Scientist: The target is a lipid/polyisoprenoid-binding YceI-like domain-containing protein from Halomonadaceae, possibly one domain of it: MYEMKRMGRRAAGVVALGLAALPWAAQADWQLDPARSHVEATITEITSSGESVAHRHALKRMDGHIAEDGTLRLPVRLNQTDVLEQLGDLPPWMESLSDTELTTVVTQLDPSVLENLPVGESRTETLMLSVKDGDASQQEPLKVRFTRESEGEIRVRNAEAVALDGQVIMQNQTARTVLGLLGYQQIDDEVPVELDAVLVDR

The starting nanobody, numbered sequentially along its chain, is: QVQLVESGGGLVQAGGSLRLSCAASGIIVILGLMAWYRQDPGKQRALVARIRLDGKLDYDDSVKGRFTISRDNAKNTVHLQMNSLKPEDTAVYYCNAGDVLRMEEYWGQGTQVTVSS

The two are predicted to dock like this:
């Protein structure tokens, strides 16, 4: 059988298969580590007497993966926040409240930013966030710092002080209702946010 | 004062359709949890369909694909479109609403649905 003596097939086949497989499979399956991915927000309530009272709230167990095209989709649900803990026992007819979707955040990240970040180094990027607001979405810039802590771990933090717009939050009927459950009828225009998340390569 | 008034029940042949309506006063439907329950004689009320706070819909498995819950915010009403009705759908149907902010639950008087074979 002369097929075993094909020089170009043996060398070219191994290289071609290796290269084709690596680029296709090498697009990282980067996903958020829910155990280490959270956002802290400071919501300042404006009481009926006009007093400002700051409340810290946490969004934990952020979950999502970066798709091959760089899309990251982050649904945000009430049960990921500390709101339900503060409300205490809910009656059975409110059980569906825990799975309420507050918003969905969608952003794009060039996969090469993560792929090309050496261990021990950091890179700052501005992400454009598409934040769901009812049937519409709003674009919000967020400057983040990626730090590659190991071959399989990248930490993500906001690169500068950042705040959400409290007026935009209160335009969302679901968010307004949830904040009303906490007794917040008015909130300050600025909602400072601290992002601390970890991406892991599966 | 919150009142829920159901309408649209009645007698229908198997395979037919009914549209239940629930008019709410004292609650803006878009701000509340709205649901339809059914009650068979001697049994507890069971969830048929629900509109969650975020607008997502829940259905009992036995009615998926046949029943559709919806709301009309302009009229402050909730509807249950019941298609492909079966004799086992025979029950008293209740509109249920929850004022999430006051943590209060309300029930309508119920409307009889009877499906004959």
């Amino acid at each position: 059988m002369y097929e075993m003596k094909r020089m170009g097939r043996r060398a070219a086949g191994v290289v071609a298969l290796g290269l084709a497989a690596l680029p296709w499979a090498a697009q990282a399956d980067w996903q958020l580590d829910p155990a280490r991915s959270h956002v802290e927000a400071t919501i300042t309530e404006i009481t009926s007497s006009g007093e400002s009272v700051a409340h810290r709230h946490a969004l934990k167990r952020m979950d999502g993966h970066i798709a091959e095209d760089g899309t990251l989709r982050l649904p945000v649900r009430l049960n990921q926040t500390d709101v339900l803990e503060q409300l205490g026992d809910l009656p059975p007819w409110m059980e569906s409240l825990s799975d309420t979707e507050l918003t969905t955040v969608v952003t794009q990240l060039d996969p090469s930013v993560l792929e090309n970040l050496p261990v021990g180094e950091s890179r700052t990027e501005t992400l454009m966030l598409s934040v769901k607001d009812g049937d519409a979405s709003q674009q919000e810039p967020l400057k983040v710092r990626f730090t590659r802590e190991s071959e399989g771990e990248i930490r993500v933090r906001n690169a500068e002080a950042v705040a959400l717009d409290g007026q935009v939050i209160m335009q969302n009927q679901t968010a307004r209702t949830v904040l009303g459950l906490l007794g917040y009828q008015q909130i300050d225009d600025e909602v400072p946010v601290e992002l601390d998340a970890v991406l892991v390569d599966r | 004062q919150v009142q829920l008034v159901e309408s649209g029940g009645g007698l229908v042949q198997a395979g037919g359709s009914l549209r239940l309506s629930c008019a709410a006063s004292g609650i803006i439907v878009i701000l509340g949890l709205m649901a339809w329950y059914r009650q068979d004689p001697g049994k507890q009320r069971a969830l048929v369909a629900r509109i969650r706070l975020d607008g997502k819909l829940d259905y009992d498995d036995s009615v998926k694909g046949r029943f559709t819950i919806s709301r009309d915010n302009a009229k402050n009403t909730v509807h249950l479109q019941m298609n492909s009705l079966k004799p086992e759908d025979t029950a008293v149907y209740y509109c249920n609403a929850g004022d999430v902010l006051r943590m209060e639950e309300y029930w309508g008087q119920g409307t009889q649905v009877t499906v004959s074979s």

Colleague: All structures and binding effects here are computed predictions, not measurements.

Scientist: Tell me if R50Y/D99G, in the binder's CDR2 and CDR3, compromises binding.

Colleague: Yes, predicted binding is badly compromised, so the starting design remains our template. Binder R50 only grazes target S96, and binder D99 grazes target W93, yet the mutant has no reliable pose. Those faint contacts don't explain it, and neither replacement can be blamed individually.

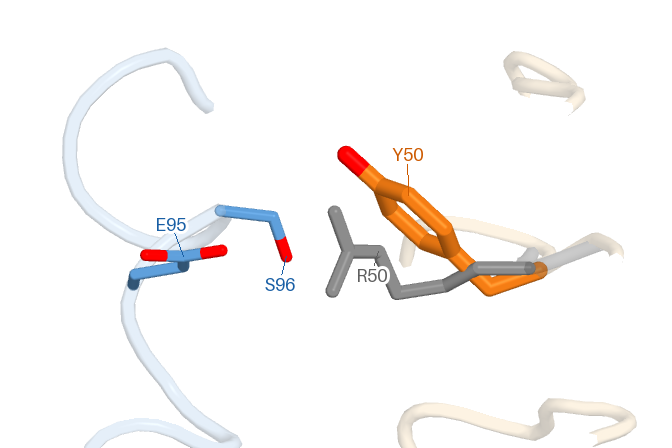
R50Y is overlaid on the template's pose near target E95 and S96, with the old side chain gray, the new one orange and target residues blue. Here and below, any dashes link polar atoms that lie close in one sampled model; a bond that most other predictions lack is treated as absent in the text.

Scientist: Would you expect D99L/E105F, both in CDR3, to help this binder engage the target?

Colleague: No, it should greatly hinder engagement. Binder E105 rests against target W93, which binder D99 brushes. Greasy side chains might seem suited to tryptophan, but with both acids gone, no convincing complex emerges.

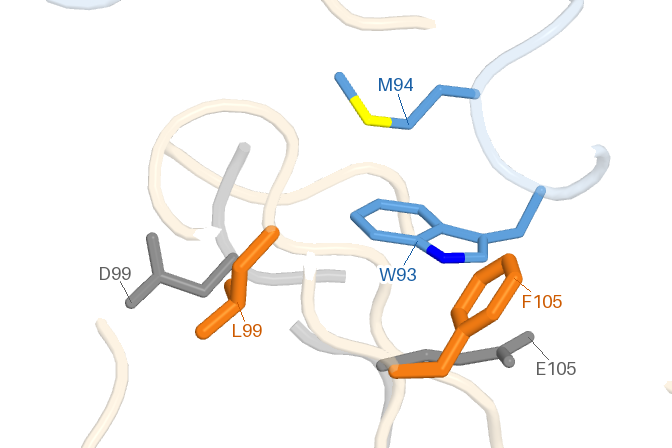
D99L/E105F is overlaid on the template's pose beside target W93 and M94.

Scientist: For binding, is the CDR3 mutant V100I an upgrade or a downgrade?

Colleague: A predicted upgrade, and it becomes the template. Valine lies against target T177 and L181. In a shifted pose, isoleucine touches L97 and L181, while binder L53 lets go of L97. The extra carbon probably helps bridge these two helical leucines.

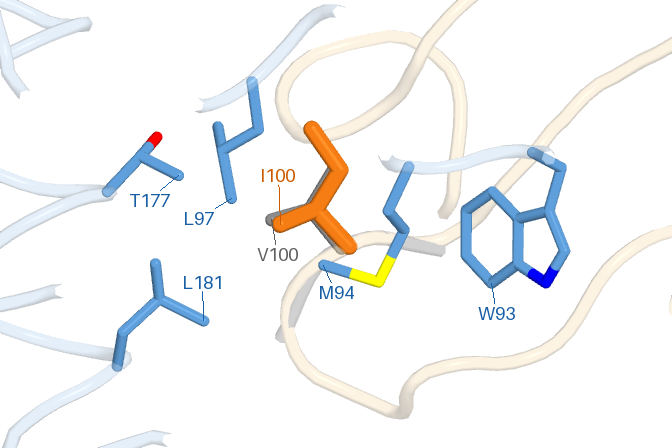
V100I is shown among target L97, T177 and L181.

Scientist: Is L53K, in CDR2, worse at binding than the template?

Colleague: Yes, far worse in the prediction. The leucine leans on target T177, whereas the lysine mutant finds no dependable pose. Burying a charge against that uncharged helical surface is probably costly.

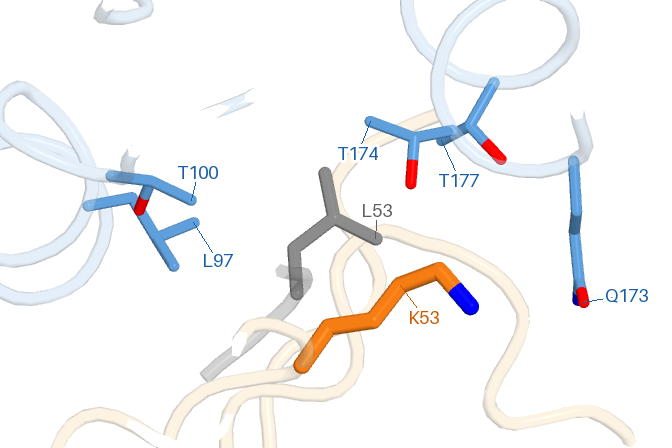
L53K is shown near target L97, T174 and T177.

Scientist: Does R52Y, also in CDR2, improve binding, or is it a liability?

Colleague: It's a severe predicted liability. Binder R52 forms a salt bridge with target D99, and with tyrosine the complex is unresolved. A neutral ring cannot supply that charge pairing and may also fit poorly.

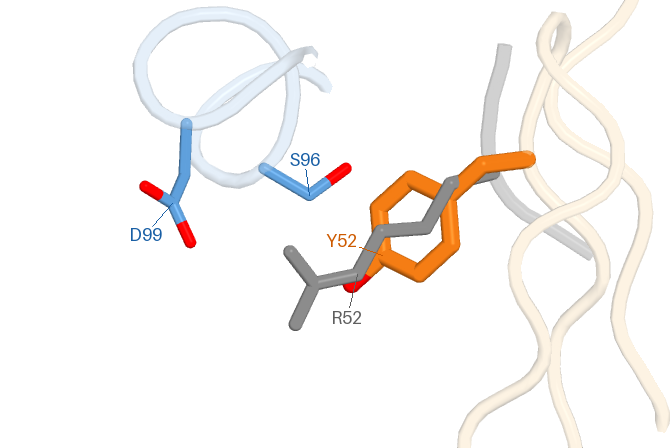
R52Y is overlaid on the template's pose beside target S96 and D99.

Scientist: Does the CDR3 mutant G98D/D99Q bind less or more avidly than the template?

Colleague: Much less avidly, by prediction. Both original residues merely skim target W93, and the mutant has no credible placement. The loop's shape may be disturbed, but the contacts cannot say by which replacement.

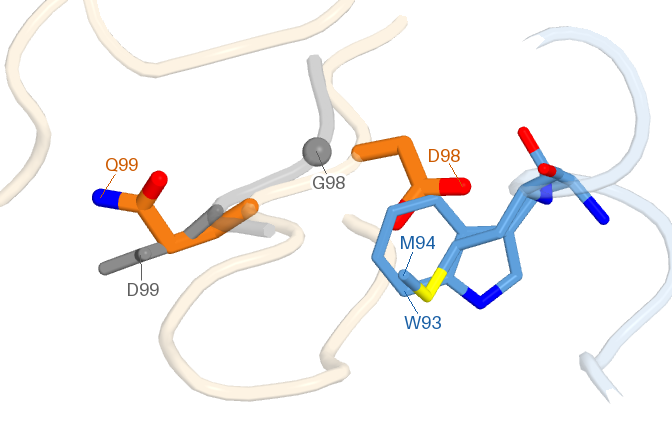
G98D/D99Q is overlaid on the template's pose near target W93 and M94.

Scientist: Tell me if I30T/M103R, in CDR1 and CDR3, compromises binding.

Colleague: It doesn't; it strengthens predicted binding and becomes the template. I30 hydrogen-bonds to target Q173 through its backbone, while T30, which brings a hydroxyl, also bonds to Q173. R103 trades methionine's packing on target M94 for light touches on L87, L90, W93, M94 and L181.

The pose shifts too, bringing binder L31 against target Q173, binder L53 back to L97, and binder I100 onto T177. That broader fit may explain the gain, though the credit belongs to the pair.

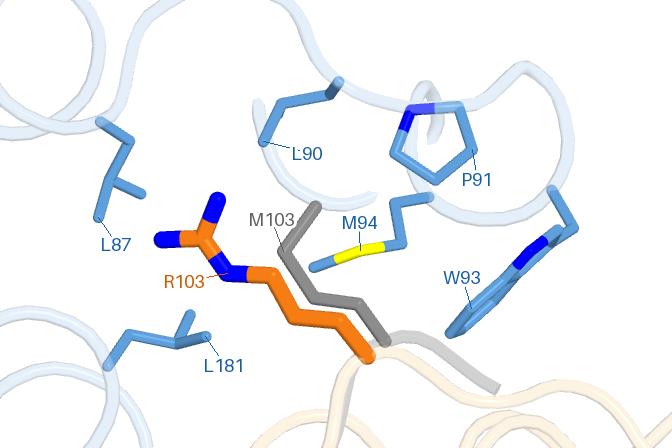
M103R is shown among target L87, L90, W93, M94 and L181.

Scientist: Would you expect D99P alone to help engagement?

Colleague: No, it should hinder it greatly. The binder's aspartate only brushes target W93, but proline makes no lasting contact and the binder docks differently. Since every mutant so far that loses this aspartate fares badly, I suspect it supports CDR3's conformation.

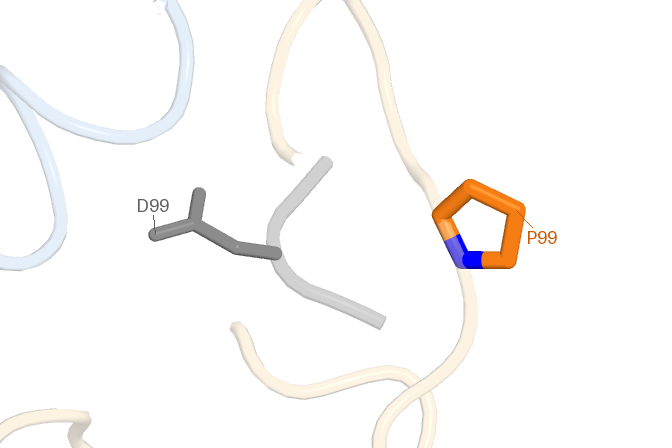
D99P is shown with the old binder laid onto the new pose and no target residue close enough to draw.

Scientist: Is L33I/G98L, in CDR1 and CDR3, an upgrade or a downgrade?

Colleague: A large predicted downgrade. Binder L33 nestles against target W93 and L97, with binder G98 at the fringe of W93. The mutant yields no trustworthy pose, and this pair alone cannot tell us which replacement matters.

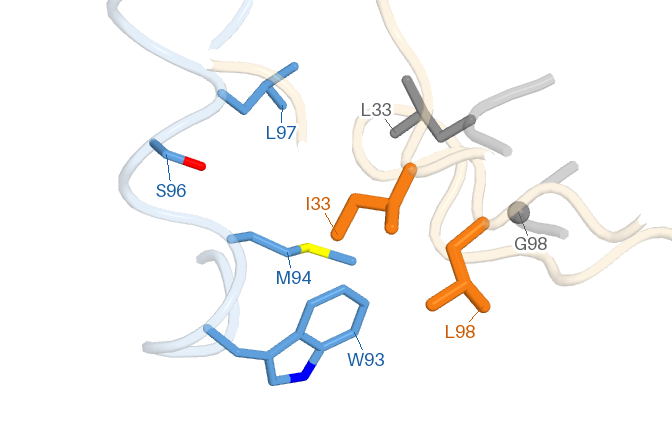
L33I/G98L is shown near target W93, M94 and L97.

Scientist: Is L33M worse at binding than the template?

Colleague: No, they're predicted to be comparable, so leucine stays. Methionine keeps target W93 and L97 and adds M94. Its greater flexibility may offset the extra reach.

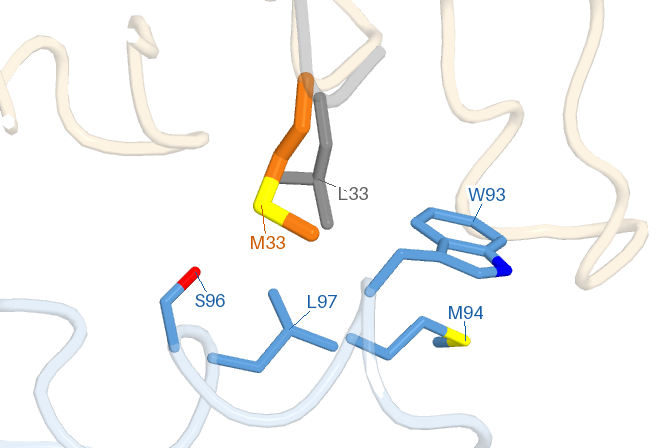
L33M is shown against target W93, M94 and L97.

Scientist: Does L33I by itself improve binding, or is it a liability?

Colleague: It improves predicted binding and joins the template. Isoleucine meets the same target residues, W93 and L97, so the contacts don't explain the gain; branching nearer the backbone may give a snugger fit. This also implicates G98L in the earlier pair, perhaps because glycine's position has little room.

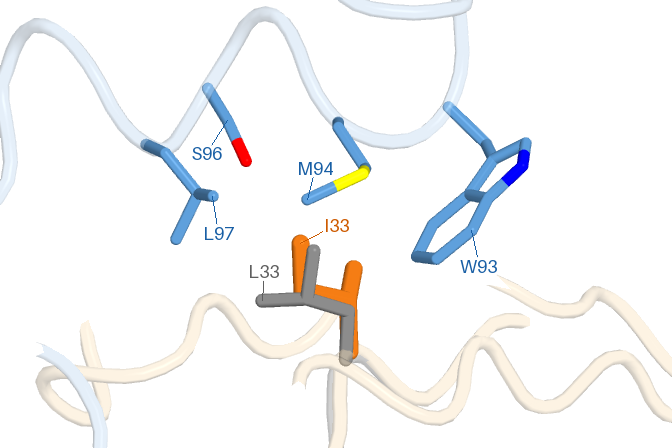
L33I is shown against target W93 and L97.

Scientist: Does D54Y/E105M, in CDR2 and CDR3, bind less or more avidly?

Colleague: It's expected to bind far less avidly. Binder D54 sits against a target loop, touching T100 and hydrogen-bonding to E101's backbone, while binder E105 rests on W93. With both replaced, the model cannot settle on a pose, and either change could be responsible.

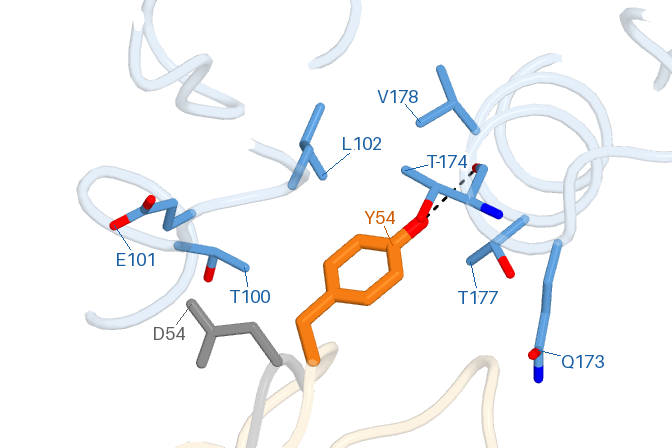
D54Y is shown near target T100, E101 and T174.

Scientist: Tell me if D54N compromises binding.

Colleague: Yes, predicted binding falls sharply. Asparagine keeps both the contact with target T100 and the bond to E101's backbone, and binder K56 even moves away from the like-charged target R77. The contacts don't account for the loss, which suggests that aspartate's negative charge itself matters.

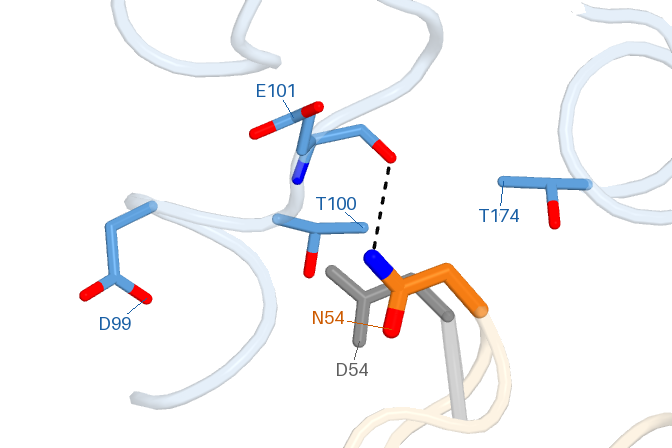
D54N is shown beside target T100 and E101.

Scientist: Would you expect R102K, in CDR3, to help engagement?

Colleague: No, modelled engagement seems unaffected, and arginine stays. Neither side chain makes steady contact with the target, and the positive charge is preserved.

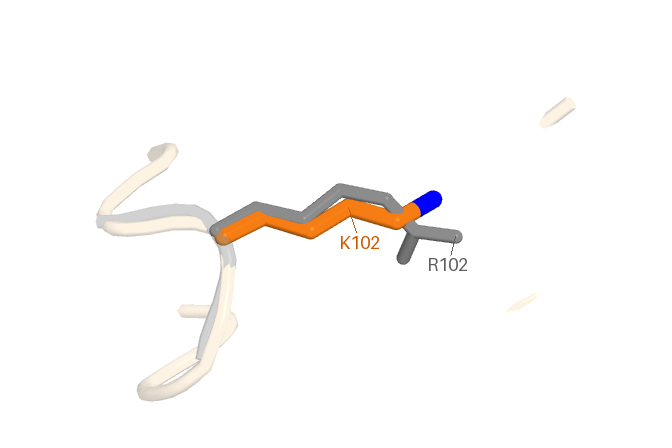
R102K is shown with no target residue close enough to draw.

Scientist: Is the CDR1 mutant L31V an upgrade or a downgrade?

Colleague: Neither; it's a predicted sideways move, so the template keeps leucine. Both residues lie against target Q173, where the shorter side chain apparently suffices.

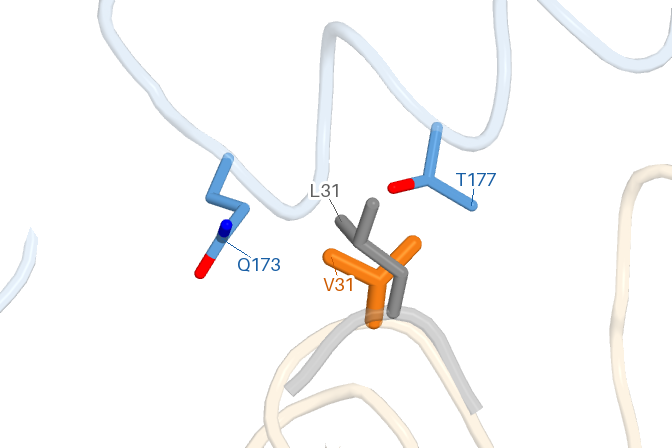
L31V is shown near target Q173 and T177.

Scientist: Is R52V worse at binding than the template?

Colleague: Yes, it's predicted to be worse. Arginine presses on target S96 and pairs with target D99, whereas valine hardly reaches S96. Binder K56 switches its salt bridge from target E101 to D99, and binder L101 loses target T177. That partial rescue may be why valine costs less than tyrosine.

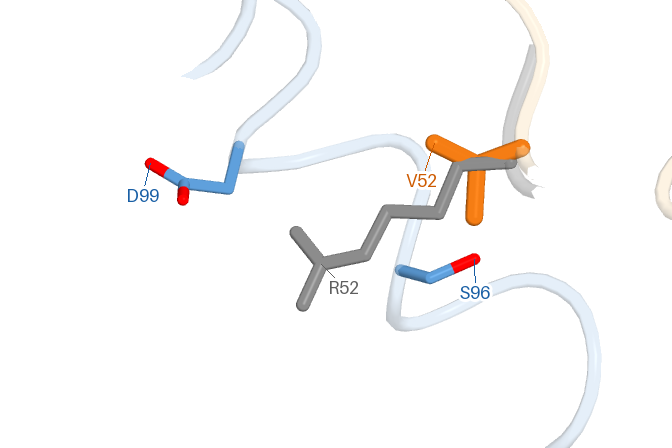
R52V is shown near target S96 and D99.

Scientist: Does L31F/R103K, in CDR1 and CDR3, improve binding, or is it a liability?

Colleague: It's a predicted liability, and the template stands. Phenylalanine retains leucine's contact with target Q173. Binder R103 by now lies on target M94 and hydrogen-bonds to L87's backbone, and lysine keeps only the M94 contact. The lost bond is a plausible cause, but the bulkier ring could contribute.

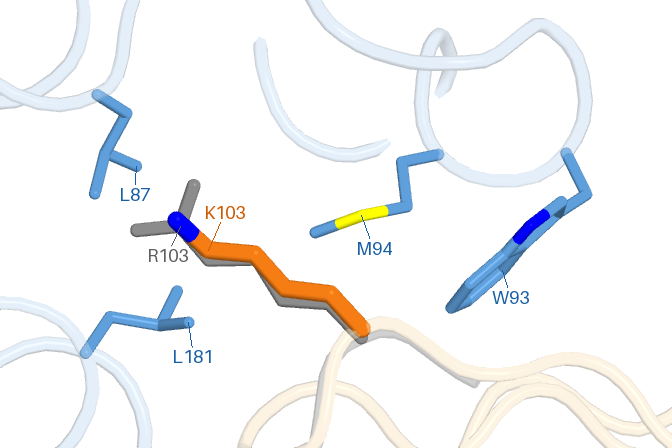
R103K is shown near target L87 and M94.

Scientist: Which design comes out best overall?

Colleague: The one carrying I30T/L33I/V100I/M103R. Its predicted binding is far better than the start's, though the modelled interface is only moderately confident. Its sequence is: QVQLVESGGGLVQAGGSLRLSCAASGIIVTLGIMAWYRQDPGKQRALVARIRLDGKLDYDDSVKGRFTISRDNAKNTVHLQMNSLKPEDTAVYYCNAGDILRREEYWGQGTQVTVSS

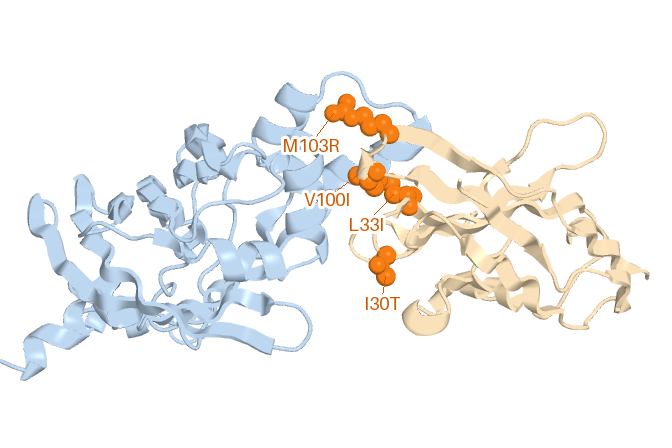
The final complex is shown with the target pale blue, the binder pale orange and the side chains that differ from the start as orange spheres.

Scientist: So what does this target want from a binder?

Colleague: The predictions favor aliphatic side chains on its helical patch: binder I33 against target W93 and L97, I100 against L97, T177 and L181, L53 against L97, T174 and T177, and L101 against T177, G180 and L181. Isoleucine does best among the residues compared at 33 and 100.

Around that core, they favor polar partners: binder R52 for target D99, and binder D54 and K56 for the backbone and side chain of target E101. Binder T30 and R103, favored as a pair, bond to target Q173 and L87's backbone. Binder position 31 accepts leucine or valine, and 102 either arginine or lysine.

They argue against lysine at binder position 53, losing the charge at 52 or 54, and disturbing binder G98 or D99, however little those two touch the target. Keeping binder E105 against target W93 also looks prudent, although its replacements come only in pairs.